# Tuning an antibody Fv against a fungal GSKIP domain protein

The target is a GSKIP domain-containing protein from Tricholomatineae: MCSSDSPTHFFADELRRALAEQSFGLQTFHITTTENLHAKASATLLEGDEITISLTIRGYSVESNKPTVLSNLDDTVFESVENLLQSVSPKYEMKRHERWVRKLEGLLSVE

The starting binder is an antibody Fv: VH: EVQLQQSGPELVQPGASVKISCKTSGYTFTDSVIHWVKQSHGKSLEWIGGIYPKYGLASYKQSFKDKATLTVDKSSSTAYMELNSLTSEDSAVYYCATERGAYWGQGTLVTVSA VL: DILLTQSPAILSVSPGERVSFSCRASQSVYLSLHWFQQRINGSPRLLIEYADLLESGIPSRFSGSGSGTDFTLTINSVESEDIADYYCQQDDELPHTFGSGTKLEIK

In silico complex, binder last:
């Protein structure tokens, strides 16, 4: 029995961390599947749609429960959860942009 | 294994400057922001600023913008904080830390005595 | 600046008791709230990141919960090695800020 095996929660922890970092751009999310090499989460977008996000060693992907708006993404693998959310959620992209501008204004703020 | 090794304690006079080093190892130096934190006697923790080693870009808490200067040396994987115009209110332990505080230096005691 | 208010300032408990630490933010920090332990003469040590994600190597008696403005760190059965100061910290917005801390004492 190998004592140095990867934690059984590694992908779930990574998926949780990635989504928590983006929580400003989601209504809610929760982890639904925890496996050794695979994790899934249910996420409710700011638009109100619910999607399932999958993480494996290959990257992030979307499993659609059948909103027609998501049907073209079934096999796309994203390198980051940010790229995935940018592709499926215009409201996420709008929020992300607003936060980026605020951070830039903070760096440039003189007084 | 990740380590942040800070320079040793400093005993200095008011008005002087001090430069604290934070040598990192066990990870790729440009992968994480290095944050600096002040802990005054009586133990408040206060974020001073952070520096992105990849870009050399620093952000500061407003109250520290004229007090602290953050720099990096990529070739030695070392971050620096210089504190200027020291007063007794600057006496504290100063820490460096990686992103989200996953790893911390051992702290550097700075004592400013008249 | 986001103010983090920790309460109480001091918790005094017996070994084996369950204890909870409160952290309240002056505005939503979403899930960007992290918990640290600092033993006497030690550096801060990350316990919980993103409200409830237990850091590797931290005992399972530690847990976190909350979102938005109200967060809780819990030790479900306190041990003598848990004597320390506990801080919450947010990094949702610059400047990053810490709570004032809660000291855990063991009777």
């Amino acid at each position: 029995m190998c004592s140095s095996d990867s934690p059984t929660h590694f992908f779930a922890d990574e998926l949780r961390r990635a989504l928590a970092e983006q929580s400003f751009g989601l209504q809610t999310f929760h982890i639904t599947t925890t496996e050794n090499l695979h994790a899934k989460a249910s996420a409710t977008l700011l638009e109100g749609d619910e999607i399932t996000i999958s993480l494996t060693i290959r990257g992030y992907s979307v499993e659609s429960n059948k909103p027609t708006v998501l049907s073209n993404l079934d096999d796309t693998v994203f390198e980051s959860v940010e790229n995935l959310l940018q592709s499926v959620s215009p409201k996420y992209e709008m929020k992300r942009h607003e936060r980026w501008v605020r951070k830039l204004e903070g760096l440039l703020s003189v007084e | 294994e990740v380590q942040l090794q800070q320079s040793g304690p400093e005993l200095v006079q008011p008005g002087a400057s001090v430069k604290i080093s934070c040598k990192t190892s066990g990870y790729t130096f440009t992968d994480s922001v290095i944050h600096w934190v002040k802990q005054s006697h009586g133990k408040s923790l206060e974020w001073i600023g952070g520096i992105y080693p990849k870009y050399g870009l620093a952000s500061y808490k407003q109250s520290f913008k004229d007090k602290a200067t953050l720099t990096v040396d990529k070739s030695s994987s070392t971050a620096y904080m210089e504190l200027n115009s020291l007063t007794s209110e600057d006496s504290a332990v100063y820490y460096c830390a990686t992103e989200r505080g996953a790893y911390w230096g051992q702290g550097t005691l700075v004592t400013v005595s008249a | 600046d986001i103010l983090l208010t920790q309460s109480p300032a001091i918790l005094s408990v017996s070994p084996g008791e369950r204890v909870s630490f409160s952290c309240r933010a002056s505005q939503s920090v979403y899930l960007s709230l992290h918990w640290f332990q600092q033993r006497i003469n030690g550096s801060p040590r990350l316990l919980i990141e993103y409200a409830d994600l237990l850091e590797s190597g931290i005992p399972s008696r530690f847990s976190g919960s909350g979102s938005g403005t109200d967060f809780t760190l819990t030790i479900n059965s306190v041990e003598s090695e848990d004597i320390a100061d506990y801080y919450c910290q947010q990094d949702d917005e610059l400047p990053h800020t810490f709570g004032s801390g809660t000291k855990l004492e063991i009777k």

Numbering is sequential along each chain, not by an antibody scheme. None of these binders has been made or assayed; all structures and outcomes are computed.

## The site

The target's site includes a charged helical stretch (Asp13, Arg16, Arg17, Ala20, Glu21), the loop residues Ser23 and Phe24, and Phe29 on a strand. Toward the C-terminus lie the helical Lys95, Arg99, Arg102 and Lys103, then Leu107 and Val110 in a loop.

In the starting model, the Fv engages mainly through its light chain. Each trial alters the best design so far, called the template.

## Trial 1: light p.Leu53Ile

What happens when this CDR-L2 leucine becomes its isomer?

Result: The variant scores below the template and is set aside. Light Leu53 rests against target Arg17, whereas the isoleucine variant cannot be placed confidently. Branching nearer the backbone may spoil the fit against the arginine.

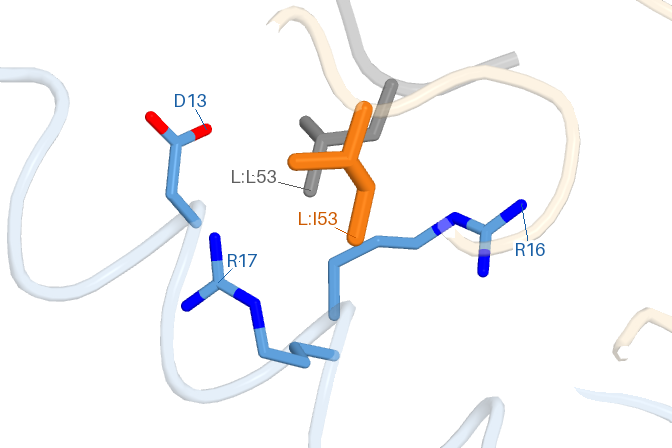
Light p.Leu53Ile, with the old side chain in gray, the new one in orange, and target Asp13, Arg16 and Arg17 in blue. Here and below, any dashes link polar atoms that lie close in one sampled model; the text counts only contacts that most of the models share.

## Trial 2: light p.Leu31Phe

How does an aromatic ring fare at this CDR-L1 position?

Result: It is predicted to destabilize the complex greatly, so leucine stays. Light Leu31 nestles against target Ala20, Ser23 and Phe29 and makes a backbone hydrogen bond to Ser23. Phenylalanine yields no reliable binding arrangement, perhaps because its broad, flat ring does not match that space.

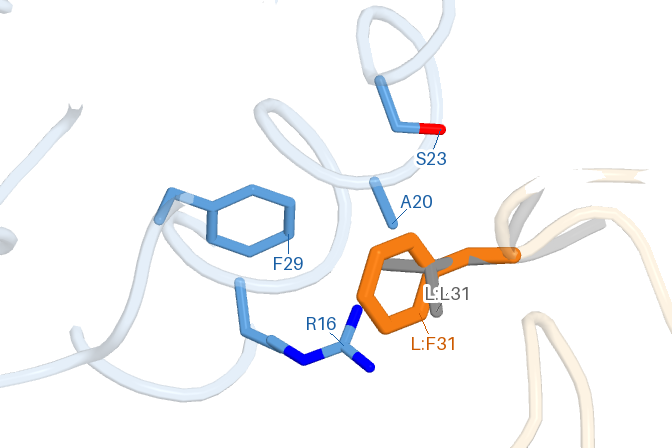
Light p.Leu31Phe beside target Arg16, Ala20, Ser23 and Phe29.

## Trial 3: heavy p.Ile34Met

Does a more flexible side chain in CDR-H1 make a difference?

Result: The variant scores about level with the template, which is retained. Neither residue touches the target steadily. The pose shifts, bringing heavy Ser59 against target Leu107 and giving light Asp92 a backbone hydrogen bond to target Arg99, but these additions bring no clear benefit.

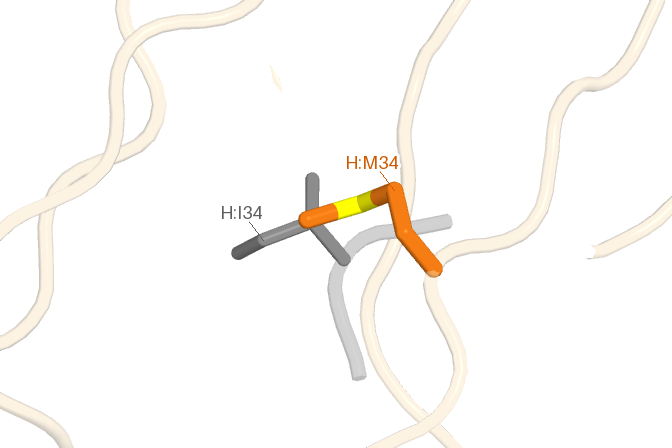
Heavy p.Ile34Met, with no target residue near enough to draw.

## Trial 4: light p.Leu31Val

What about a smaller hydrophobic residue at light position 31?

Result: Valine scores far below the template and is dropped. With no dependable pose, leucine's contacts with target Ala20, Ser23 and Phe29 have no clear replacement. Since a larger and a smaller residue both fare badly, this spot probably selects for shape as well as hydrophobicity.

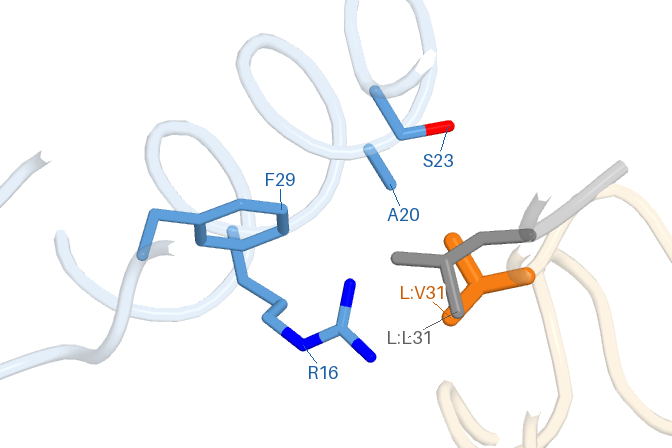
Light p.Leu31Val beside target Arg16, Ala20, Ser23 and Phe29.

## Trial 5: light p.Tyr50Glu

How does an acid compare with this CDR-L2 tyrosine?

Result: A large destabilization is predicted, and the template stands. Light Tyr50 lies across target Arg17, Ala20 and Glu21, with a backbone hydrogen bond to Arg16. The variant finds no convincing pose. Glutamate could in principle pair with an arginine, but it gives up the ring's surface and may repel target Glu21.

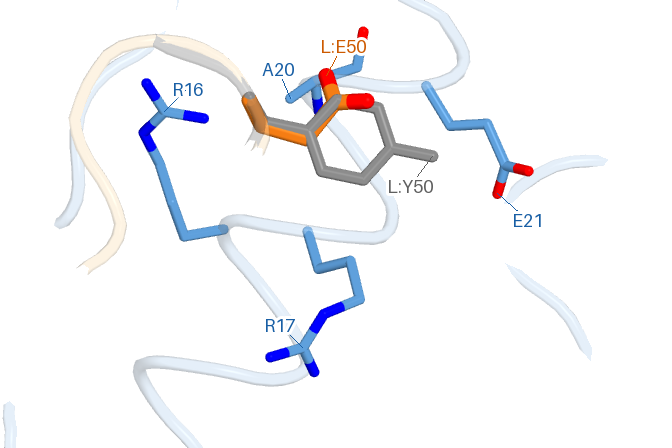
Light p.Tyr50Glu laid onto the earlier design's pose, with target Arg16, Arg17, Ala20 and Glu21.

## Trial 6: heavy p.Glu99Asp / light p.Glu55Gln

What follows from shortening an acid in CDR-H3 and neutralizing one in CDR-L2?

Result: Predicted stability is essentially unchanged, and neither substitution is kept. Both positions lack steady target contact before and after, which may explain the indifference.

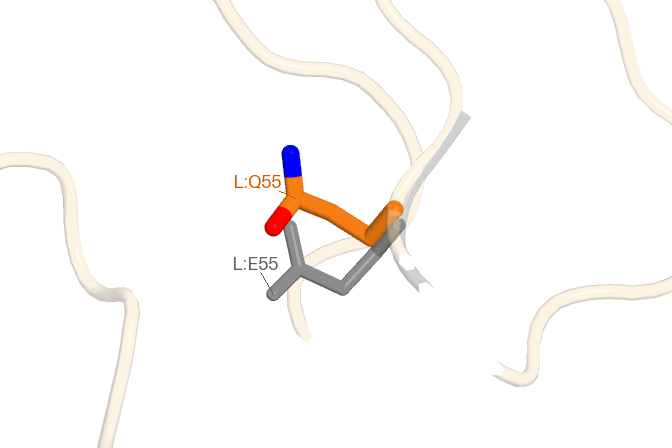
Light p.Glu55Gln, with no target residue within drawing range.

## Trial 7: light p.Asp52Leu

What does exchanging a CDR-L2 charge for a hydrophobic group do?

Result: The design scores far below the template, so aspartate remains. Light Asp52 forms a salt bridge with target Arg16. Leucine has a similar branched outline but no charge, and its variant's placement is uncertain. Losing the ion pair is a plausible cause.

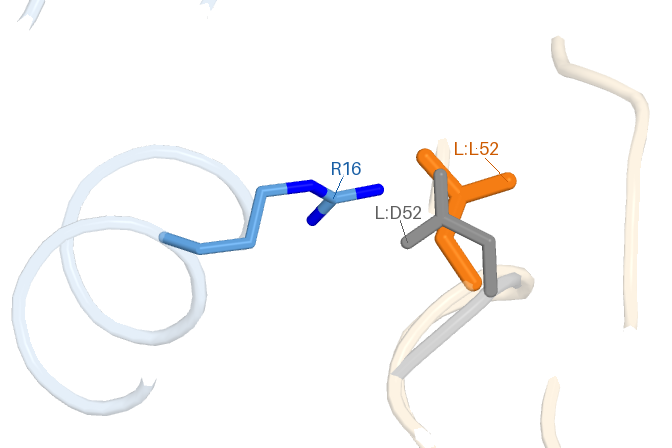
Light p.Asp52Leu laid onto the earlier design's pose, with target Arg16.

## Trial 8: light p.Asp52Phe

And an aromatic ring at the same position?

Result: This too is predicted to destabilize the complex severely and is discarded. Rings can stack against arginine, yet no trustworthy pose emerges to replace the salt bridge with target Arg16. Both replacements suggest that this template needs charge or polarity here.

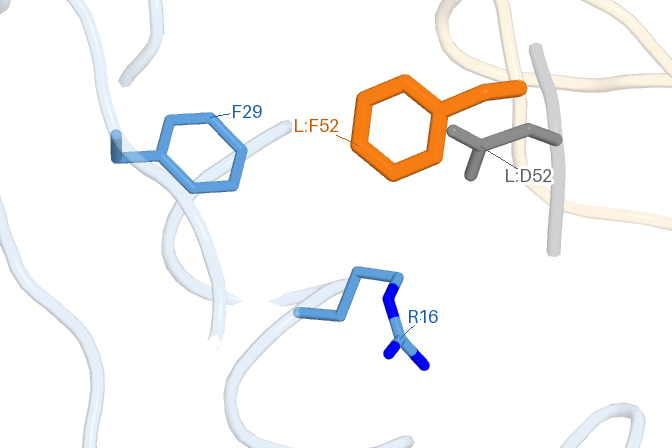
Light p.Asp52Phe near target Arg16 and Phe29.

## Trial 9: light p.Tyr30Leu / light p.Asp92Phe

What if CDR-L1 trades a ring for leucine while CDR-L3 acquires a ring?

Result: The pair scores far below the template and is not carried forward. Light Tyr30 leans on target Ser23 and Phe24, and light Asp92 forms a salt bridge with target Arg99. The variant cannot be positioned reliably, and either substitution, or both, could be responsible.

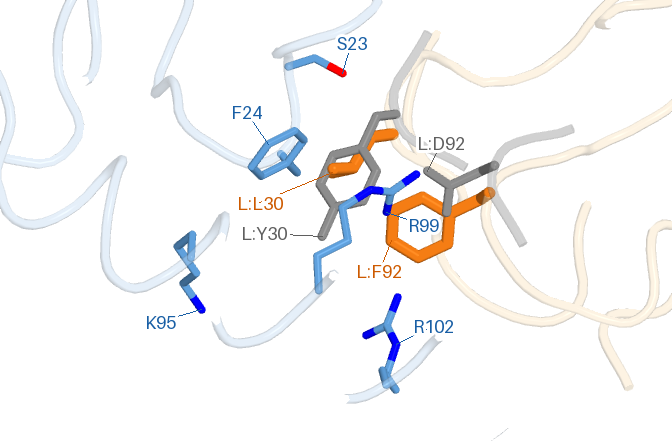
Light p.Tyr30Leu / light p.Asp92Phe with target Ser23, Phe24, Lys95, Arg99 and Arg102.

## Trial 10: light p.Ser32His

How does a larger polar residue fare in CDR-L1?

Result: Histidine is predicted to stabilize the complex, and this design becomes the template. Light Ser32 has no steady target contact, while His32 packs against target Glu21 and hydrogen-bonds to its backbone. The imidazole ring likely spans a gap that serine is too short to cross.

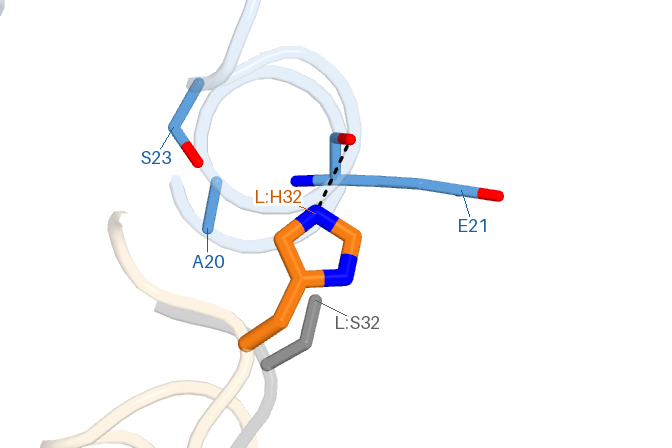
Light p.Ser32His beside target Ala20, Glu21 and Ser23.

## Trial 11: heavy p.Leu57Tyr

What does a bulkier residue in CDR-H2 do?

Result: It scores roughly even with the template and is not adopted. Heavy Leu57 only grazes target Leu107, and tyrosine packs against it more fully. Closer contact alone evidently does not guarantee a predicted gain.

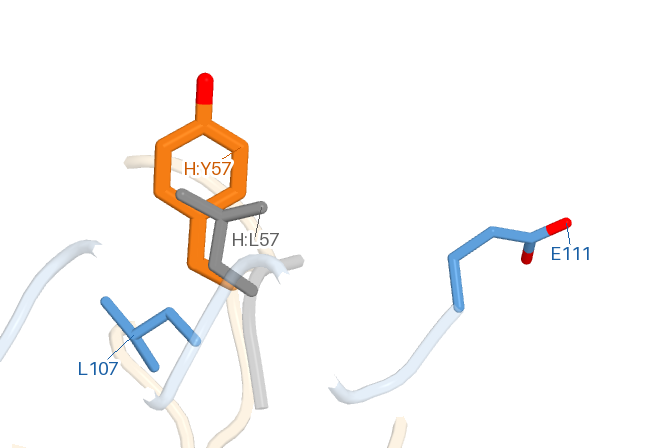
Heavy p.Leu57Tyr near target Leu107 and Glu111.

## Trial 12: heavy p.Val33Asp / heavy p.Tyr55Ile

What comes of an acid in CDR-H1 together with isoleucine in CDR-H2?

Result: The pair scores above the template, and both substitutions are carried forward. Neither position contacts the target steadily, before or after. The one new feature, heavy Glu99 approaching the like-charged target Glu21, would ordinarily be unfavorable. The contacts do not explain this gain, and neither substitution can be credited alone.

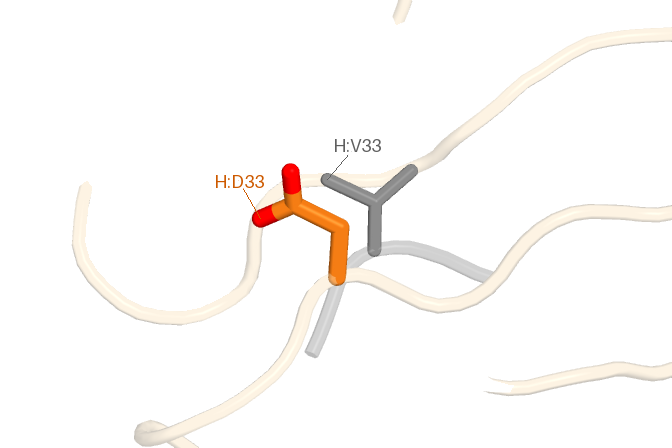
Heavy p.Val33Asp, with no target residue close enough to show.

## Trial 13: heavy p.Leu57Tyr / light p.Tyr30Ala

How does adding a tyrosine in CDR-H2 combine with removing one from CDR-L1?

Result: The combination is predicted to destabilize the complex greatly, leaving the template unchanged. Light Ala30 still touches target Ser23 but loses Phe24. Packing also disappears between light Glu49 and target Arg17, and between light Leu53 and target Asp13.

Heavy position 57 now meets target Leu107 with either side chain, and heavy Ser59 joins it in the variant. Because heavy p.Leu57Tyr is neutral on the previous template, the alanine is the likelier cause, though it is not isolated here.

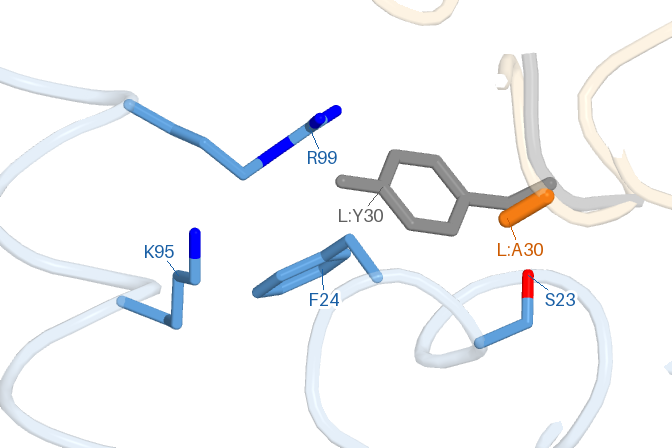
Light p.Tyr30Ala with target Ser23, Phe24, Lys95 and Arg99.

## Trial 14: heavy p.Ser59Tyr / light p.Tyr50Ala

What if CDR-H2 gains a tyrosine elsewhere while CDR-L2 gives one up?

Result: This design scores far below the template and is set aside. Heavy Ser59 only brushes target Leu107, whereas light Tyr50 covers target Arg17, Ala20 and Glu21. The variant has no credible pose. Loss of the light-chain ring would fit trial 5, but the heavy substitution may contribute.

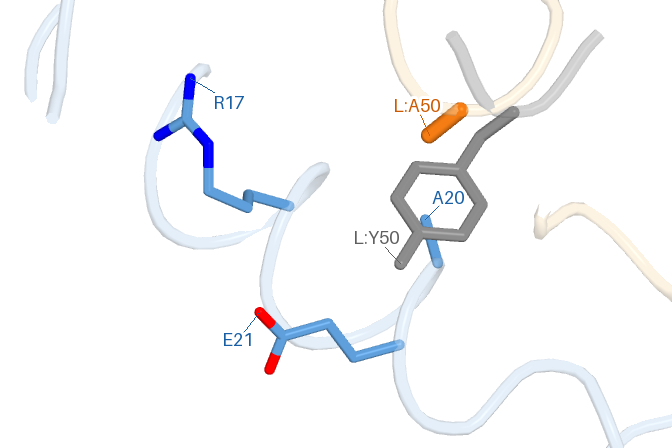
Light p.Tyr50Ala beside target Arg17, Ala20 and Glu21.

## Trial 15: light p.Tyr30Gln

How does a flexible amide compare with the CDR-L1 tyrosine?

Result: Strong destabilization is predicted, so tyrosine stays. Like alanine, light Gln30 keeps contact with target Ser23 and loses Phe24. Heavy Ser59 gains packing on target Leu107 without making up the difference. This single substitution suggests that the ring's contact with target Phe24 matters.

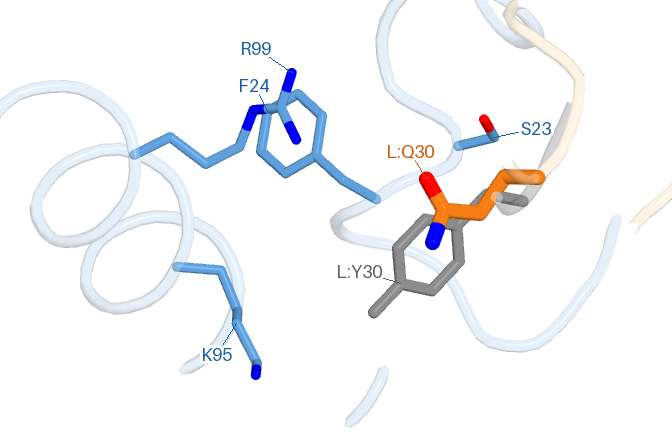
Light p.Tyr30Gln with target Ser23, Phe24, Lys95 and Arg99.

## The final design

The best design carries light p.Ser32His and heavy p.Val33Asp / heavy p.Tyr55Ile: VH: EVQLQQSGPELVQPGASVKISCKTSGYTFTDSDIHWVKQSHGKSLEWIGGIYPKIGLASYKQSFKDKATLTVDKSSSTAYMELNSLTSEDSAVYYCATERGAYWGQGTLVTVSA VL: DILLTQSPAILSVSPGERVSFSCRASQSVYLHLHWFQQRINGSPRLLIEYADLLESGIPSRFSGSGSGTDFTLTINSVESEDIADYYCQQDDELPHTFGSGTKLEIK

It scores far above the starting Fv, and its interface is predicted with moderate confidence.

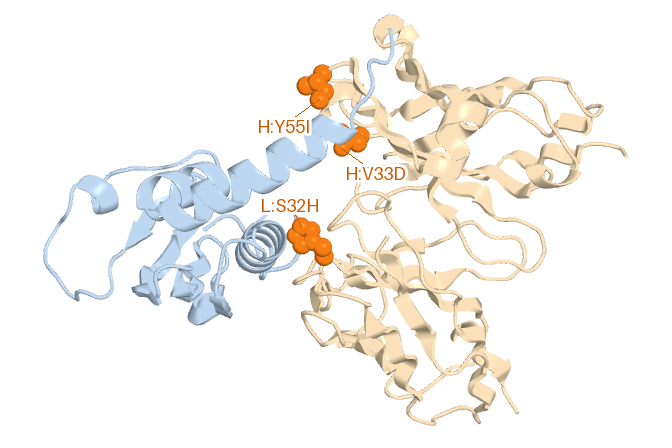
The final complex, with the target pale blue, the binder pale orange and the side chains that differ from the start as orange spheres.

## What this target wants

The predictions favor an interface carried by the light chain. In CDR-L1, they favor tyrosine at position 30 against target Ser23 and Phe24, leucine at 31 against target Ala20, Ser23 and Phe29, and histidine at 32 reaching target Glu21. In CDR-L2, they favor tyrosine at 50 across the target's helix and leucine at 53 against target Asp13 and Arg17.

Acids complement the target's arginines in the final model: light Glu49 pairs with Arg17, Asp92 with Arg99 and Glu93 with Arg102, although none is varied alone. Light Asp52 also looks worth keeping, even though its initial salt bridge is absent from the final contacts.

On the heavy chain, Tyr52 meets target Lys103 and Leu107, and Leu57 also meets Leu107, but extra packing there brings no clear gain. Heavy Asp33 and Ile55 are favored as a pair, for reasons unknown.

The predictions argue against removing the rings at light 30 and 50, reshaping the leucines at light 31 and 53, or making light 52 hydrophobic.